# Fitting a nanobody to a UTRA domain

The target, a UTRA domain-containing protein from Streptosporangiaceae: MESNRRGQAYLTNPEIDSPGELVEAGAVALPNRVATLLDAQPKSRAFLRRHIVIRDGEPTELVSLWLPLELSEGTDLTSGEPLPQGIREHLQARKSVRFDHIVEQITARMPTAGEAKQLGMPKNVPLLAVFGAVRNASGRPLVVVEALLPADRHELEDAYPVT

The starting binder, a 122-residue nanobody: QVQLVESGGGSVQPGESLRLSCQASGRTDNILYMAWYRQAPGKQRELVARIGSEGAEIYGDSAWGRFTISRDNTRNTVYLQMTSLNVEDTAVYYCNGRFYKGDSPTEYEDYWGRGTQVTVSS

Predicted starting complex, target first:
């Protein structure tokens, strides 16, 4: 059973402390869903940072950070190396960006062949796809975090008061 | 095993263009990323450009705006298109690739080509 507040941890924890590997980094065309979440034009380019998380020698999740190119330019995000600090702290220091809240959406889909290979999972097992759209105080989207969780290895739990 | 072979280096005048190629052979179905590095005499090796398996591109500061990395998956070949060359671009250019080790989804191995010389002189 895992906390449903995954986006906050991915943004605040130093990347060098993440168990696993930074497997993709660079400018790439946005997938349609991410473009919508960033209020960006379809197929516009953004900066991607993608980690495979490995626990006990096994891949557990694939985490993608998507951000507009104007936020990545002039930062250490463009180095292709794991960041020694959290993304939130880094962007605040270099770009004066402040994260206010996260809007989280959860859906399911089948993995691509590449995702199944990276995650060491069967192609007939679905992914839980967790999208966290990070917004500033005025509600402008800043960053999207996408976590891909093999459904046979993860169960999301959320506890909240009943009013 | 993977082998990386660079080609396309040579001598050019300032302002001219060159296209470098790096062909990967052997077990190439496990590519994580491919990159170009360069090393000028007396300097440290530096990243020029990198392209990931999903096509994500990174450029080093010296390459930004002038160089373009691309990949032809059918030929297992990565290219570096260099334009507006100047004397400071004189270096040995190395192809680098990071691949999954064997069938492991969690272990990786780096491979390097032997390099190709680029000389820019008036």
């Amino acid at each position: 059973m895992e906390s449903n507040r995954r986006g906050q941890a991915y943004l605040t924890n130093p990347e060098i402390d993440s168990p696993g590997e930074l497997v993709e980094a660079g400018a790439v065309a946005l997938p349609n869903r991410v473009a919508t979440l960033l209020d960006a034009q379809p197929k516009s380019r953004a900066f991607l940072r993608r980690h495979i998380v490995i626990r006990d020698g096994e891949p557990t999740e694939l985490v993608s950070l998507w951000l507009p190119l104007e936020l990545s330019e002039g930062t250490d995000l463009t180095s292709g190396e794991p960041l020694p600090q959290g993304i939130r702290e880094h962007l605040q220091a270099r770009k004066s960006v402040r994260f206010d809240h996260i809007v989280e959406q959860i859906t399911a889909r089948m993995p691509t062949a590449g995702e199944a290979k990276q995650l060491g999972m069967p192609k007939n097992v679905p992914l839980l796809a967790v999208f966290g759209a990070v917004r500033n105080a005025s509600g402008r989207p800043l960053v999207v975090v996408e976590a891909l969780l093999p459904a046979d290895r993860h169960e999301l739990e959320d506890a909240y008061p009943v009013t | 095993q993977v082998q990386l072979v660079e080609s396309g280096g040579g001598s050019v005048q300032p302002g001219e263009s060159l296209r470098l190629s790096c062909q990967a052979s052997g077990r190439t179905d496990n590519i994580l990323y491919m990159a170009w590095y360069r090393q000028a005499p007396g300097k440290q090796r530096e990243l020029v450009a990198r392209i990931g398996s999903e096509g994500a591109e990174i450029y080093g500061d010296s390459a930004w705006g002038r160089f373009t990395i691309s990949r032809d998956n059918t030929r297992n070949t990565v290219y570096l298109q260099m334009t507006s060359l100047n004397v400071e671009d004189t270096a040995v250019y190395y192809c680098n690739g990071r691949f999954y080790k064997g069938d492991s989804p969690t272990e990786y191995e780096d491979y390097w080509g032997r390099g190709t010389q680029v000389t820019v002189s008036s």

The site centres on a target strand running from Glu21 to Val28, with Arg45, Ile54 and Pro59 nearby and a helix supplying Lys117 and Gln118. The nanobody uses all three of its binding loops. CDR2 lies along the strand and gathers around target Glu24, CDR1 reaches target Val23 and Lys117, and CDR3 meets target Glu21, Ile54, Pro59 and Gln118.

Every structure here, and the effect of every mutation, is inferred from computer prediction rather than measured. Each mutant is built on the best nanobody so far, called the baseline, and compared with it. Residues are numbered sequentially along each chain, without an antibody numbering scheme.

## CDR1 and CDR2 along the strand

Does mutating aspartate 29 to tyrosine, glycine 52 to asparagine and alanine 56 to tyrosine damage the interface? Yes, predicted binding suffers badly. In the baseline, binder Asp29 makes a backbone hydrogen bond to target Lys117, Gly52 grazes target Glu24, and Ala56 rests against target Glu24 and Gly26. The mutant has no reliable bound arrangement. Enlarging two small residues so near the strand may crowd it, though no single mutation can be blamed.

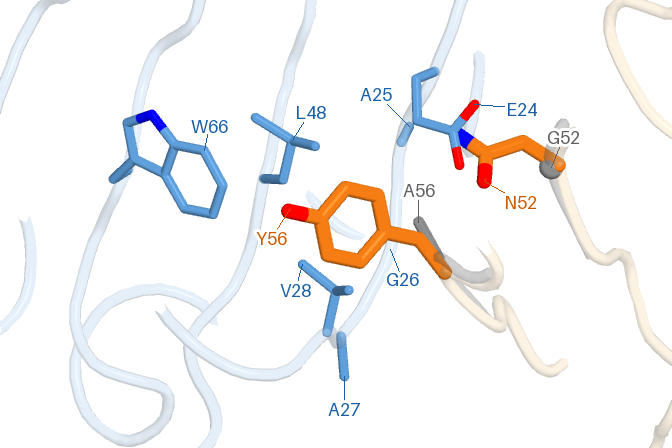
Alanine 56 to tyrosine and glycine 52 to asparagine, overlaid on the baseline pose near target Glu24 and Gly26, with old side chains gray, new ones orange and target residues blue. Only one of the repeated predictions is pictured each time, with dashes for its possible hydrogen bonds; the discussion ignores those that don't recur across predictions.

Would leucine 32 to phenylalanine leave the nanobody binding any differently? Yes, it is predicted to bind far more weakly. Binder Leu32 sits against target Val23, and with phenylalanine there the nanobody cannot be placed with confidence. Both side chains are hydrophobic, so the likely problem is shape: a broad, rigid ring may not fit where leucine does.

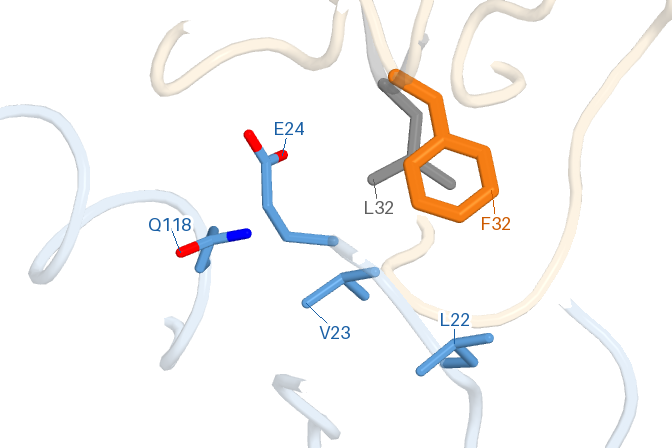
Leucine 32 to phenylalanine, beside target Val23 and Gln118.

## The flanks at target Phe47 and Ile54

Do isoleucine 58 to leucine, threonine 106 to valine and tyrosine 108 to asparagine weaken the interaction? No, the modelled interaction tightens, and this mutant becomes the baseline. Where binder Ile58 touched target Ala25, Leu58 reaches target Phe47 and Thr78. Binder Val106 keeps threonine's contacts with target Ile54 and Pro59 while replacing a hydroxyl with a methyl, a reasonable match for those nonpolar neighbours. Binder Asn108 hydrogen-bonds to target Glu21, which the tyrosine only leaned on.

Salt bridges also appear elsewhere, from binder Asp29 to target Lys117 and from binder Glu54 to target Arg50. The credit belongs to the three mutations as a set.

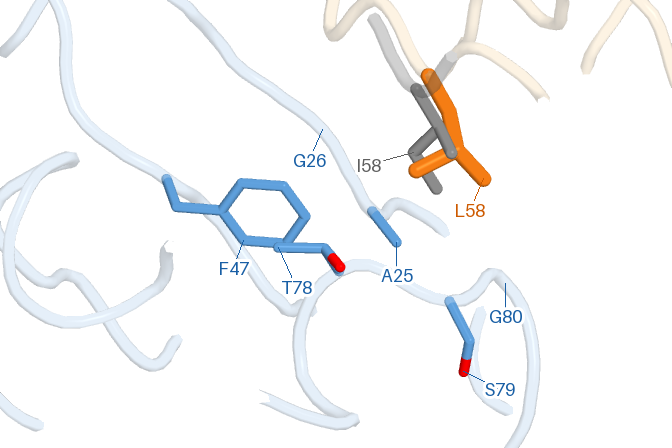
Isoleucine 58 to leucine, among target Ala25, Phe47 and Thr78.

If the binder carried leucine 58 to phenylalanine, proline 105 to alanine and asparagine 108 to arginine, would binding get stronger? No, it is predicted to weaken sharply. The mutant puts a ring where leucine met target Phe47 and Thr78, removes the proline lying against target Pro59, and replaces a hydrogen-bond partner of target Glu21. Crowding or a floppier CDR3 could be responsible, but there is no dependable complex to inspect.

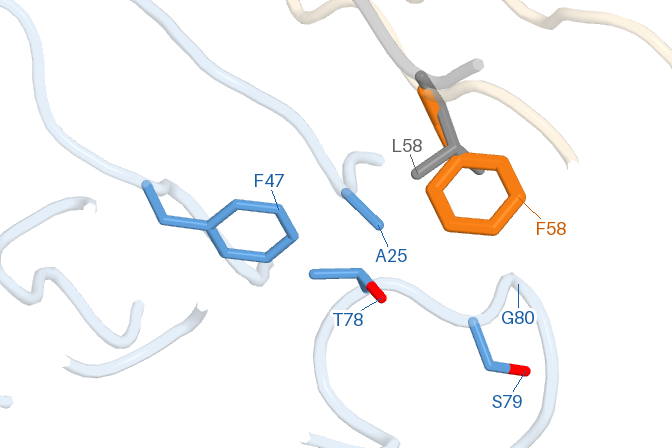
Leucine 58 to phenylalanine, near target Phe47 and Thr78.

## The CDR2 turn around target Glu24

If glycine 52 to lysine were made alone, would the nanobody lose grip? Yes, its computed grip loosens drastically. Binder Gly52 only brushes target Glu24, yet replacing it leaves no convincing bound pose. The position probably needs either the space glycine leaves or the backbone angles it permits, which would also fit the earlier mutant carrying asparagine here.

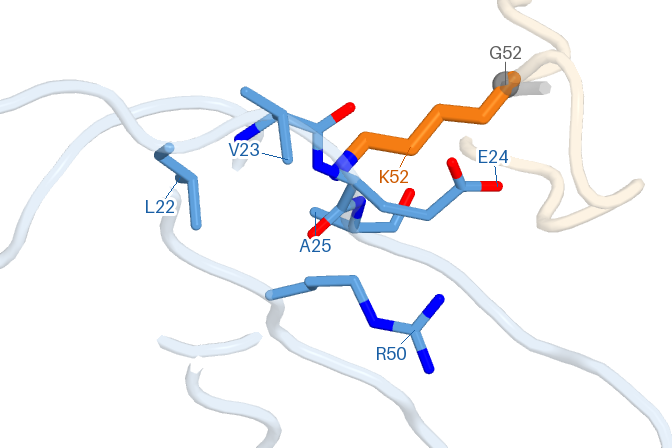
Glycine 52 to lysine, overlaid on the baseline pose near target Val23, Glu24 and Ala25.

How does glutamate 54 to aspartate compare with the baseline? It is predicted to underperform by a wide margin. Binder Glu54 lies against target Glu24, makes a backbone hydrogen bond to it, and forms a salt bridge with target Arg50. Aspartate is one carbon shorter and may hold its negative charge too near the acidic Glu24 while reaching Arg50 poorly. That remains an inference, since the mutant's placement is uncertain.

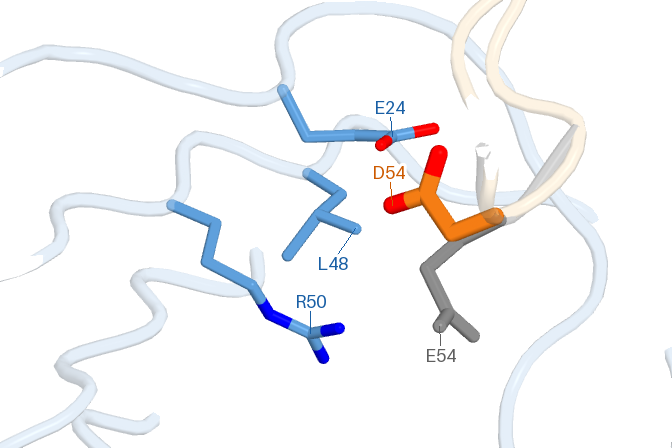
Glutamate 54 to aspartate, overlaid on the baseline pose beside target Glu24 and Arg50.

Does glutamate 54 to serine damage the interface? No, it is expected to benefit binding, and Ser54 joins the baseline. Serine keeps the backbone hydrogen bond to target Glu24 and trades the salt bridge for hydrogen bonds to both target Glu24 and Arg50. The gain comes even though binder Ser53 loses its own hydrogen bonds to Glu24. A small, neutral hydroxyl seems well suited to sitting between an acid and a base, since it can engage both and repel neither.

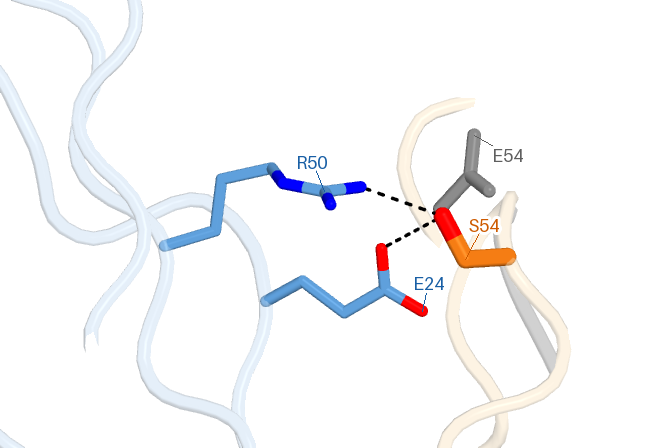
Glutamate 54 to serine, with target Glu24 and Arg50.

Would serine 54 to arginine, leucine 58 to valine and tyrosine 100 to phenylalanine change how the nanobody binds? Yes, predicted binding is much weaker. No trustworthy pose emerges, but the baseline offers clues. Arginine brings bulk and positive charge next to target Arg50, and valine may be too short to span target Ala25, Gly26, Phe47 and Thr78 as leucine now does. Binder Tyr100 only skims target Gln118, and the effect of changing it cannot be separated out.

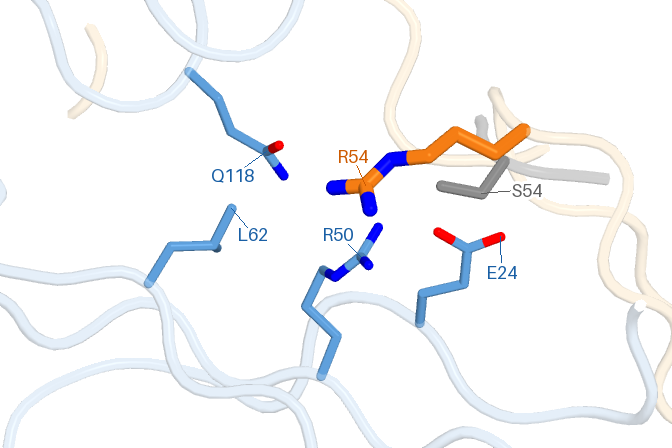
Serine 54 to arginine, overlaid on the baseline pose near target Glu24 and Arg50.

## The surface around target Val23 and Ile54

Do leucine 32 to isoleucine, tyrosine 100 to phenylalanine and asparagine 108 to phenylalanine weaken the interaction? No, the computed interaction tightens, and all three are carried forward. Binder Ile32 keeps the contact with target Val23, and Phe100 settles against target Gln118. Binder Phe108 gives up the hydrogen bond to target Glu21 but lies across both that residue and target Ile54, plausibly burying more nonpolar surface.

Elsewhere, binder Ser53 regains its backbone hydrogen bond to target Glu24, Ala56 picks up target Val28, and Val106 picks up target Gly57. Phe100 was also in the previous mutant, a reminder that a poor combination does not condemn each of its members.

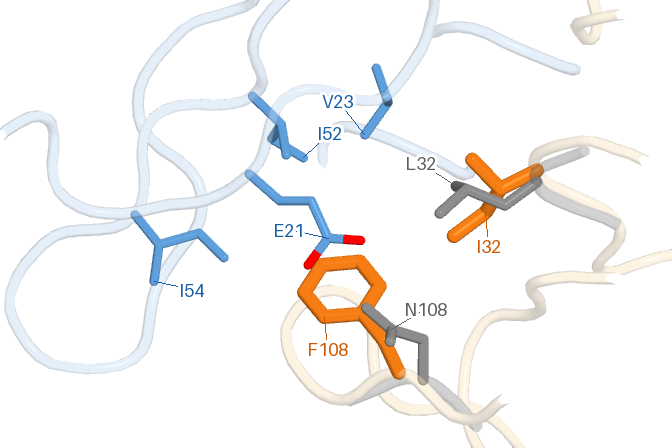
Asparagine 108 to phenylalanine and leucine 32 to isoleucine, with target Glu21, Val23, Ile52 and Ile54.

With asparagine 30 to glycine, isoleucine 32 to leucine and phenylalanine 99 to tyrosine, would binding get stronger? No, it is predicted to stay about the same, so the baseline stands. Binder position 30 hardly meets target Lys117 in either form, position 99 has no consistent target contact, and leucine covers target Val23 as isoleucine does. Shifts elsewhere may cancel out: binder Tyr33, Ser53 and Phe100 gain contacts, while Asp29, Gly55 and Ala56 lose backbone hydrogen bonds.

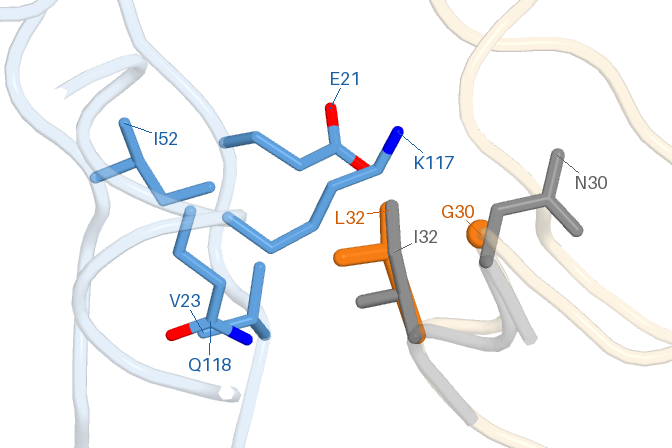
Isoleucine 32 to leucine and asparagine 30 to glycine, near target Val23 and Lys117.

Would a mutant with tyrosine 33 to glycine, arginine 50 to proline and valine 106 to phenylalanine lose grip? Yes, its predicted grip loosens severely, and it finds no settled position on the target. Binder Tyr33 and the binder's own Arg50 make only glancing contacts, but glycine and proline could disturb the backbone that supports the loops. Phenylalanine may also be too large where binder Val106 nestles against target Ile54 and the target loop from Gly57 to Pro59.

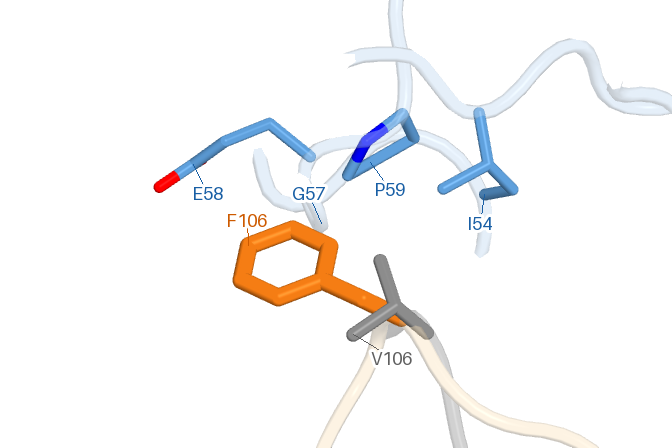
Valine 106 to phenylalanine, beside target Ile54, Gly57, Glu58 and Pro59.

## Between the strand and the helix

How do serine 53 to glutamate, alanine 56 to valine and proline 105 to tryptophan measure up against the baseline? Together they are predicted to fall far short. The local contacts look attractive: binder Glu53 adds a salt bridge to target Lys117, Val56 adds target Ala25, and Trp105 keeps target Pro59 while exchanging target Gly120 for Gln118. However, binder Asp29 loses its salt bridge to Lys117, and binder Ser54 loses its hydrogen bond to target Arg50. The new contacts may displace better ones, though this hardly explains the size of the drop.

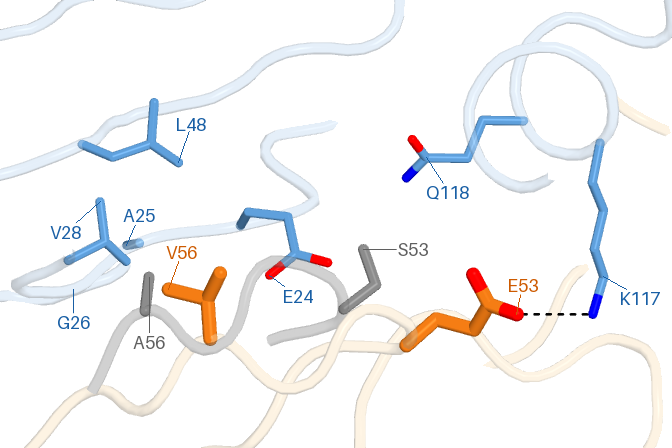
Alanine 56 to valine and serine 53 to glutamate, with target Glu24, Ala25, Val28 and Lys117.

Do serine 54 to glutamate, phenylalanine 100 to tyrosine and valine 106 to isoleucine harm the interface? Yes, modelled binding suffers. Binder Tyr100 hydrogen-bonds to target Gln118, and Ile106 touches the same residues as valine. Binder Glu54, however, lacks serine's side-chain hydrogen bonds to target Glu24 and Arg50, and binder Gly55, Ala56 and Pro105 each lose a contact. Since serine beat glutamate when tested alone, position 54 is a likely contributor.

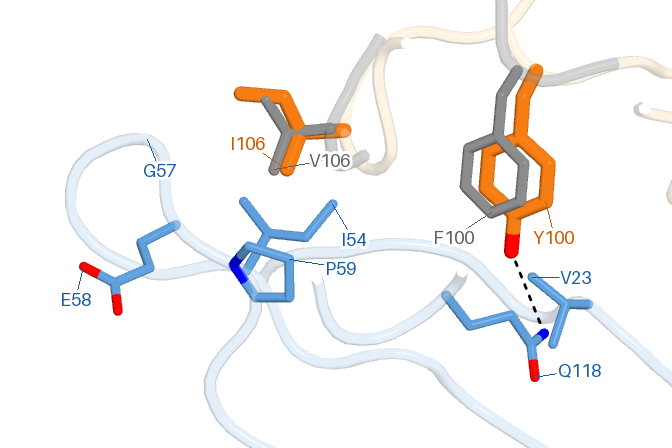
Valine 106 to isoleucine and phenylalanine 100 to tyrosine, near target Ile54, Pro59 and Gln118.

## Charges and backbone bonds along the strand

Would serine 53 to phenylalanine, arginine 98 to glutamate and proline 105 to glutamate make any difference to binding? Yes, it is expected to be far weaker. In the baseline, binder Arg98 forms a salt bridge with target Glu21, so reversing its charge probably turns attraction into repulsion. The mutant also adds bulk where binder Ser53 bonds to target Glu24, and removes the proline resting on target Pro59 and Gly120. Without a credible pose, these effects cannot be told apart.

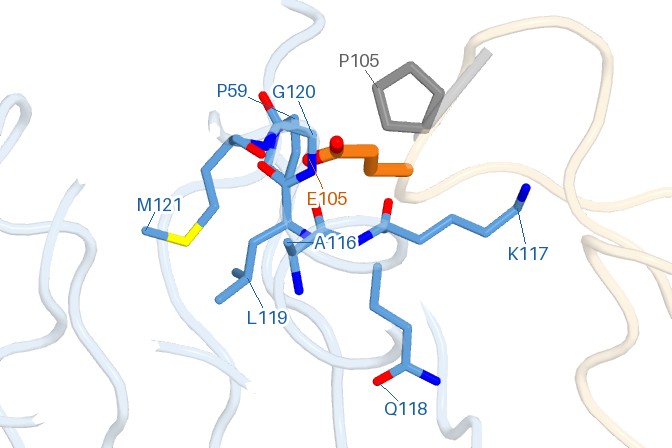
Proline 105 to glutamate, overlaid on the baseline pose near target Pro59, Gln118 and Gly120.

Do leucine 58 to aspartate, arginine 98 to aspartate and proline 105 to phenylalanine weaken the interaction? Yes, greatly, according to the prediction, which yields no well-defined complex. Binder Asp58 would bring a charge to the largely nonpolar patch around target Phe47, and Asp98 would again set an acid opposite target Glu21. Binder Pro105 is lost as well. Every mutant replacing it has fared very poorly, although always alongside other mutations.

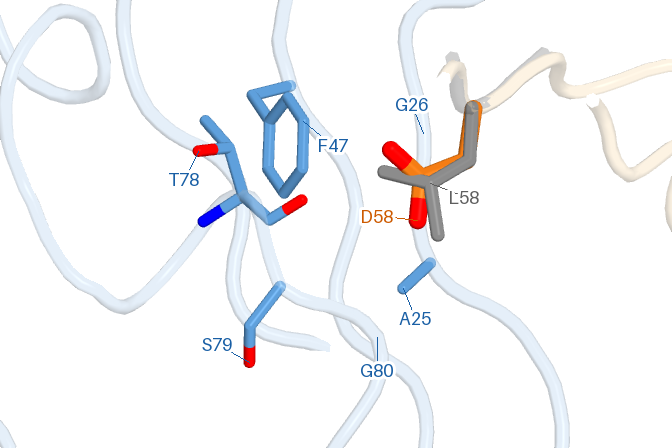
Leucine 58 to aspartate, overlaid on the baseline pose among target Ala25, Phe47 and Thr78.

If the binder carried glycine 55 to methionine, glutamate 57 to tyrosine and phenylalanine 100 to threonine, would it bind more strongly? No, computed binding falls steeply, and its position on the target becomes unclear. Binder Gly55 makes a backbone hydrogen bond to target Glu24, in a turn that may not accept a long side chain. Binder Glu57 pairs backbone to backbone with target Ala27 and forms a salt bridge with target Arg45, which tyrosine cannot reproduce. Threonine also offers target Gln118 less surface than phenylalanine does.

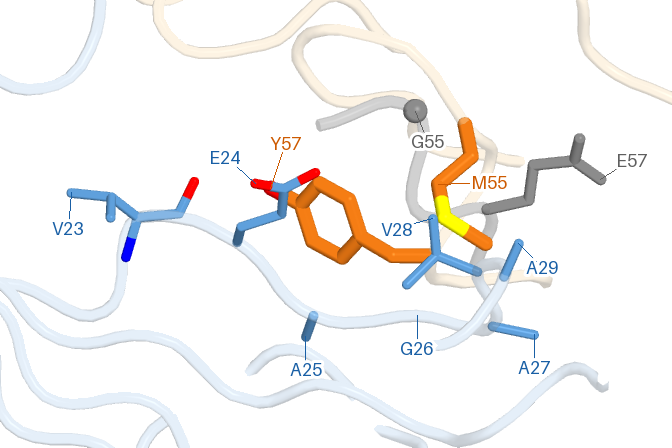
Glutamate 57 to tyrosine and glycine 55 to methionine, overlaid on the baseline pose along target Val23 to Ala29.

Would serine 54 to glutamate, valine 106 to threonine and phenylalanine 108 to arginine cost the nanobody its grip? Its predicted grip does loosen, though it stays in place. Binder Glu54 forms a salt bridge with target Arg50, and binder Arg108 forms another with target Glu21. In exchange, serine's side-chain hydrogen bonds go, position 108 leaves target Ile54, and Thr106 keeps Ile54 but loses the target loop from Gly57 to Pro59. At target Lys117, a hydrogen bond from binder Asn30 replaces one from Asp29. The added charge pairs apparently do not repay the lost packing and hydrogen bonds.

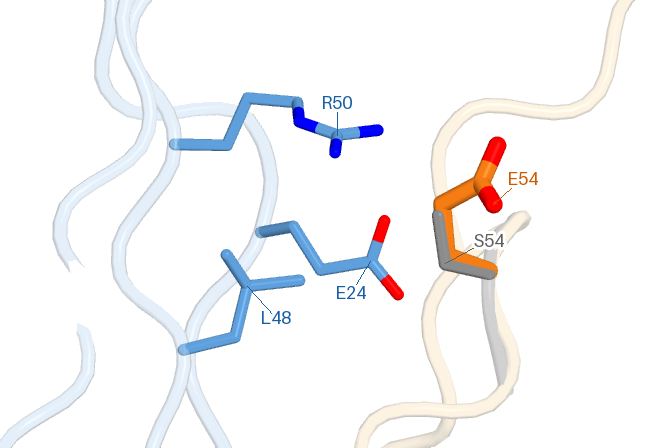
Serine 54 to glutamate, with target Glu24, Leu48 and Arg50.

## The whole interface

The best design overall is predicted to bind far better than the starting nanobody. It carries leucine 32 to isoleucine, glutamate 54 to serine, isoleucine 58 to leucine, tyrosine 100 to phenylalanine, threonine 106 to valine and tyrosine 108 to phenylalanine, the last by way of asparagine.

Its sequence is: QVQLVESGGGSVQPGESLRLSCQASGRTDNIIYMAWYRQAPGKQRELVARIGSSGAELYGDSAWGRFTISRDNTRNTVYLQMTSLNVEDTAVYYCNGRFFKGDSPVEFEDYWGRGTQVTVSS

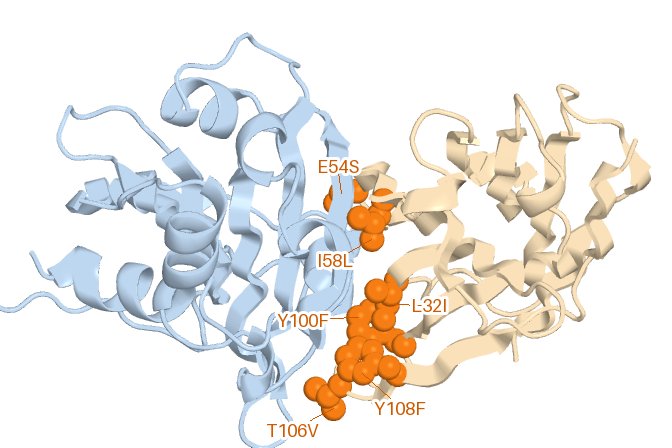
The final complex, with the target pale blue, the binder pale orange and the side chains that differ from the start shown as orange spheres.

The predictions favor a compact CDR2 wrapped around target Glu24. That means small residues at binder positions 52 to 56, especially glycine at 52 and serine at 54, whose hydroxyl links target Glu24 and Arg50. Ser54 is the only improvement demonstrated by a single mutation.

Around that centre, they favor closely fitted hydrophobic side chains on the binder: isoleucine or leucine at 32 for target Val23, leucine at 58 for target Phe47 and Thr78, proline at 105 and valine at 106 for the target's Pro59 loop, and phenylalanines at 100 and 108 for target Gln118 and Ile54. They also favor keeping the salt bridges from binder Asp29, Glu57 and Arg98 to target Lys117, Arg45 and Glu21, respectively. Most of these preferences rest on combined mutations.

The clearest things the predictions disfavor are phenylalanine at binder position 32, lysine at 52 and aspartate at 54, each very costly alone. With less certainty, they argue against bulk in the CDR2 turn, acids at 58 or 98, replacing Pro105, and trading snug packing for extra salt bridges.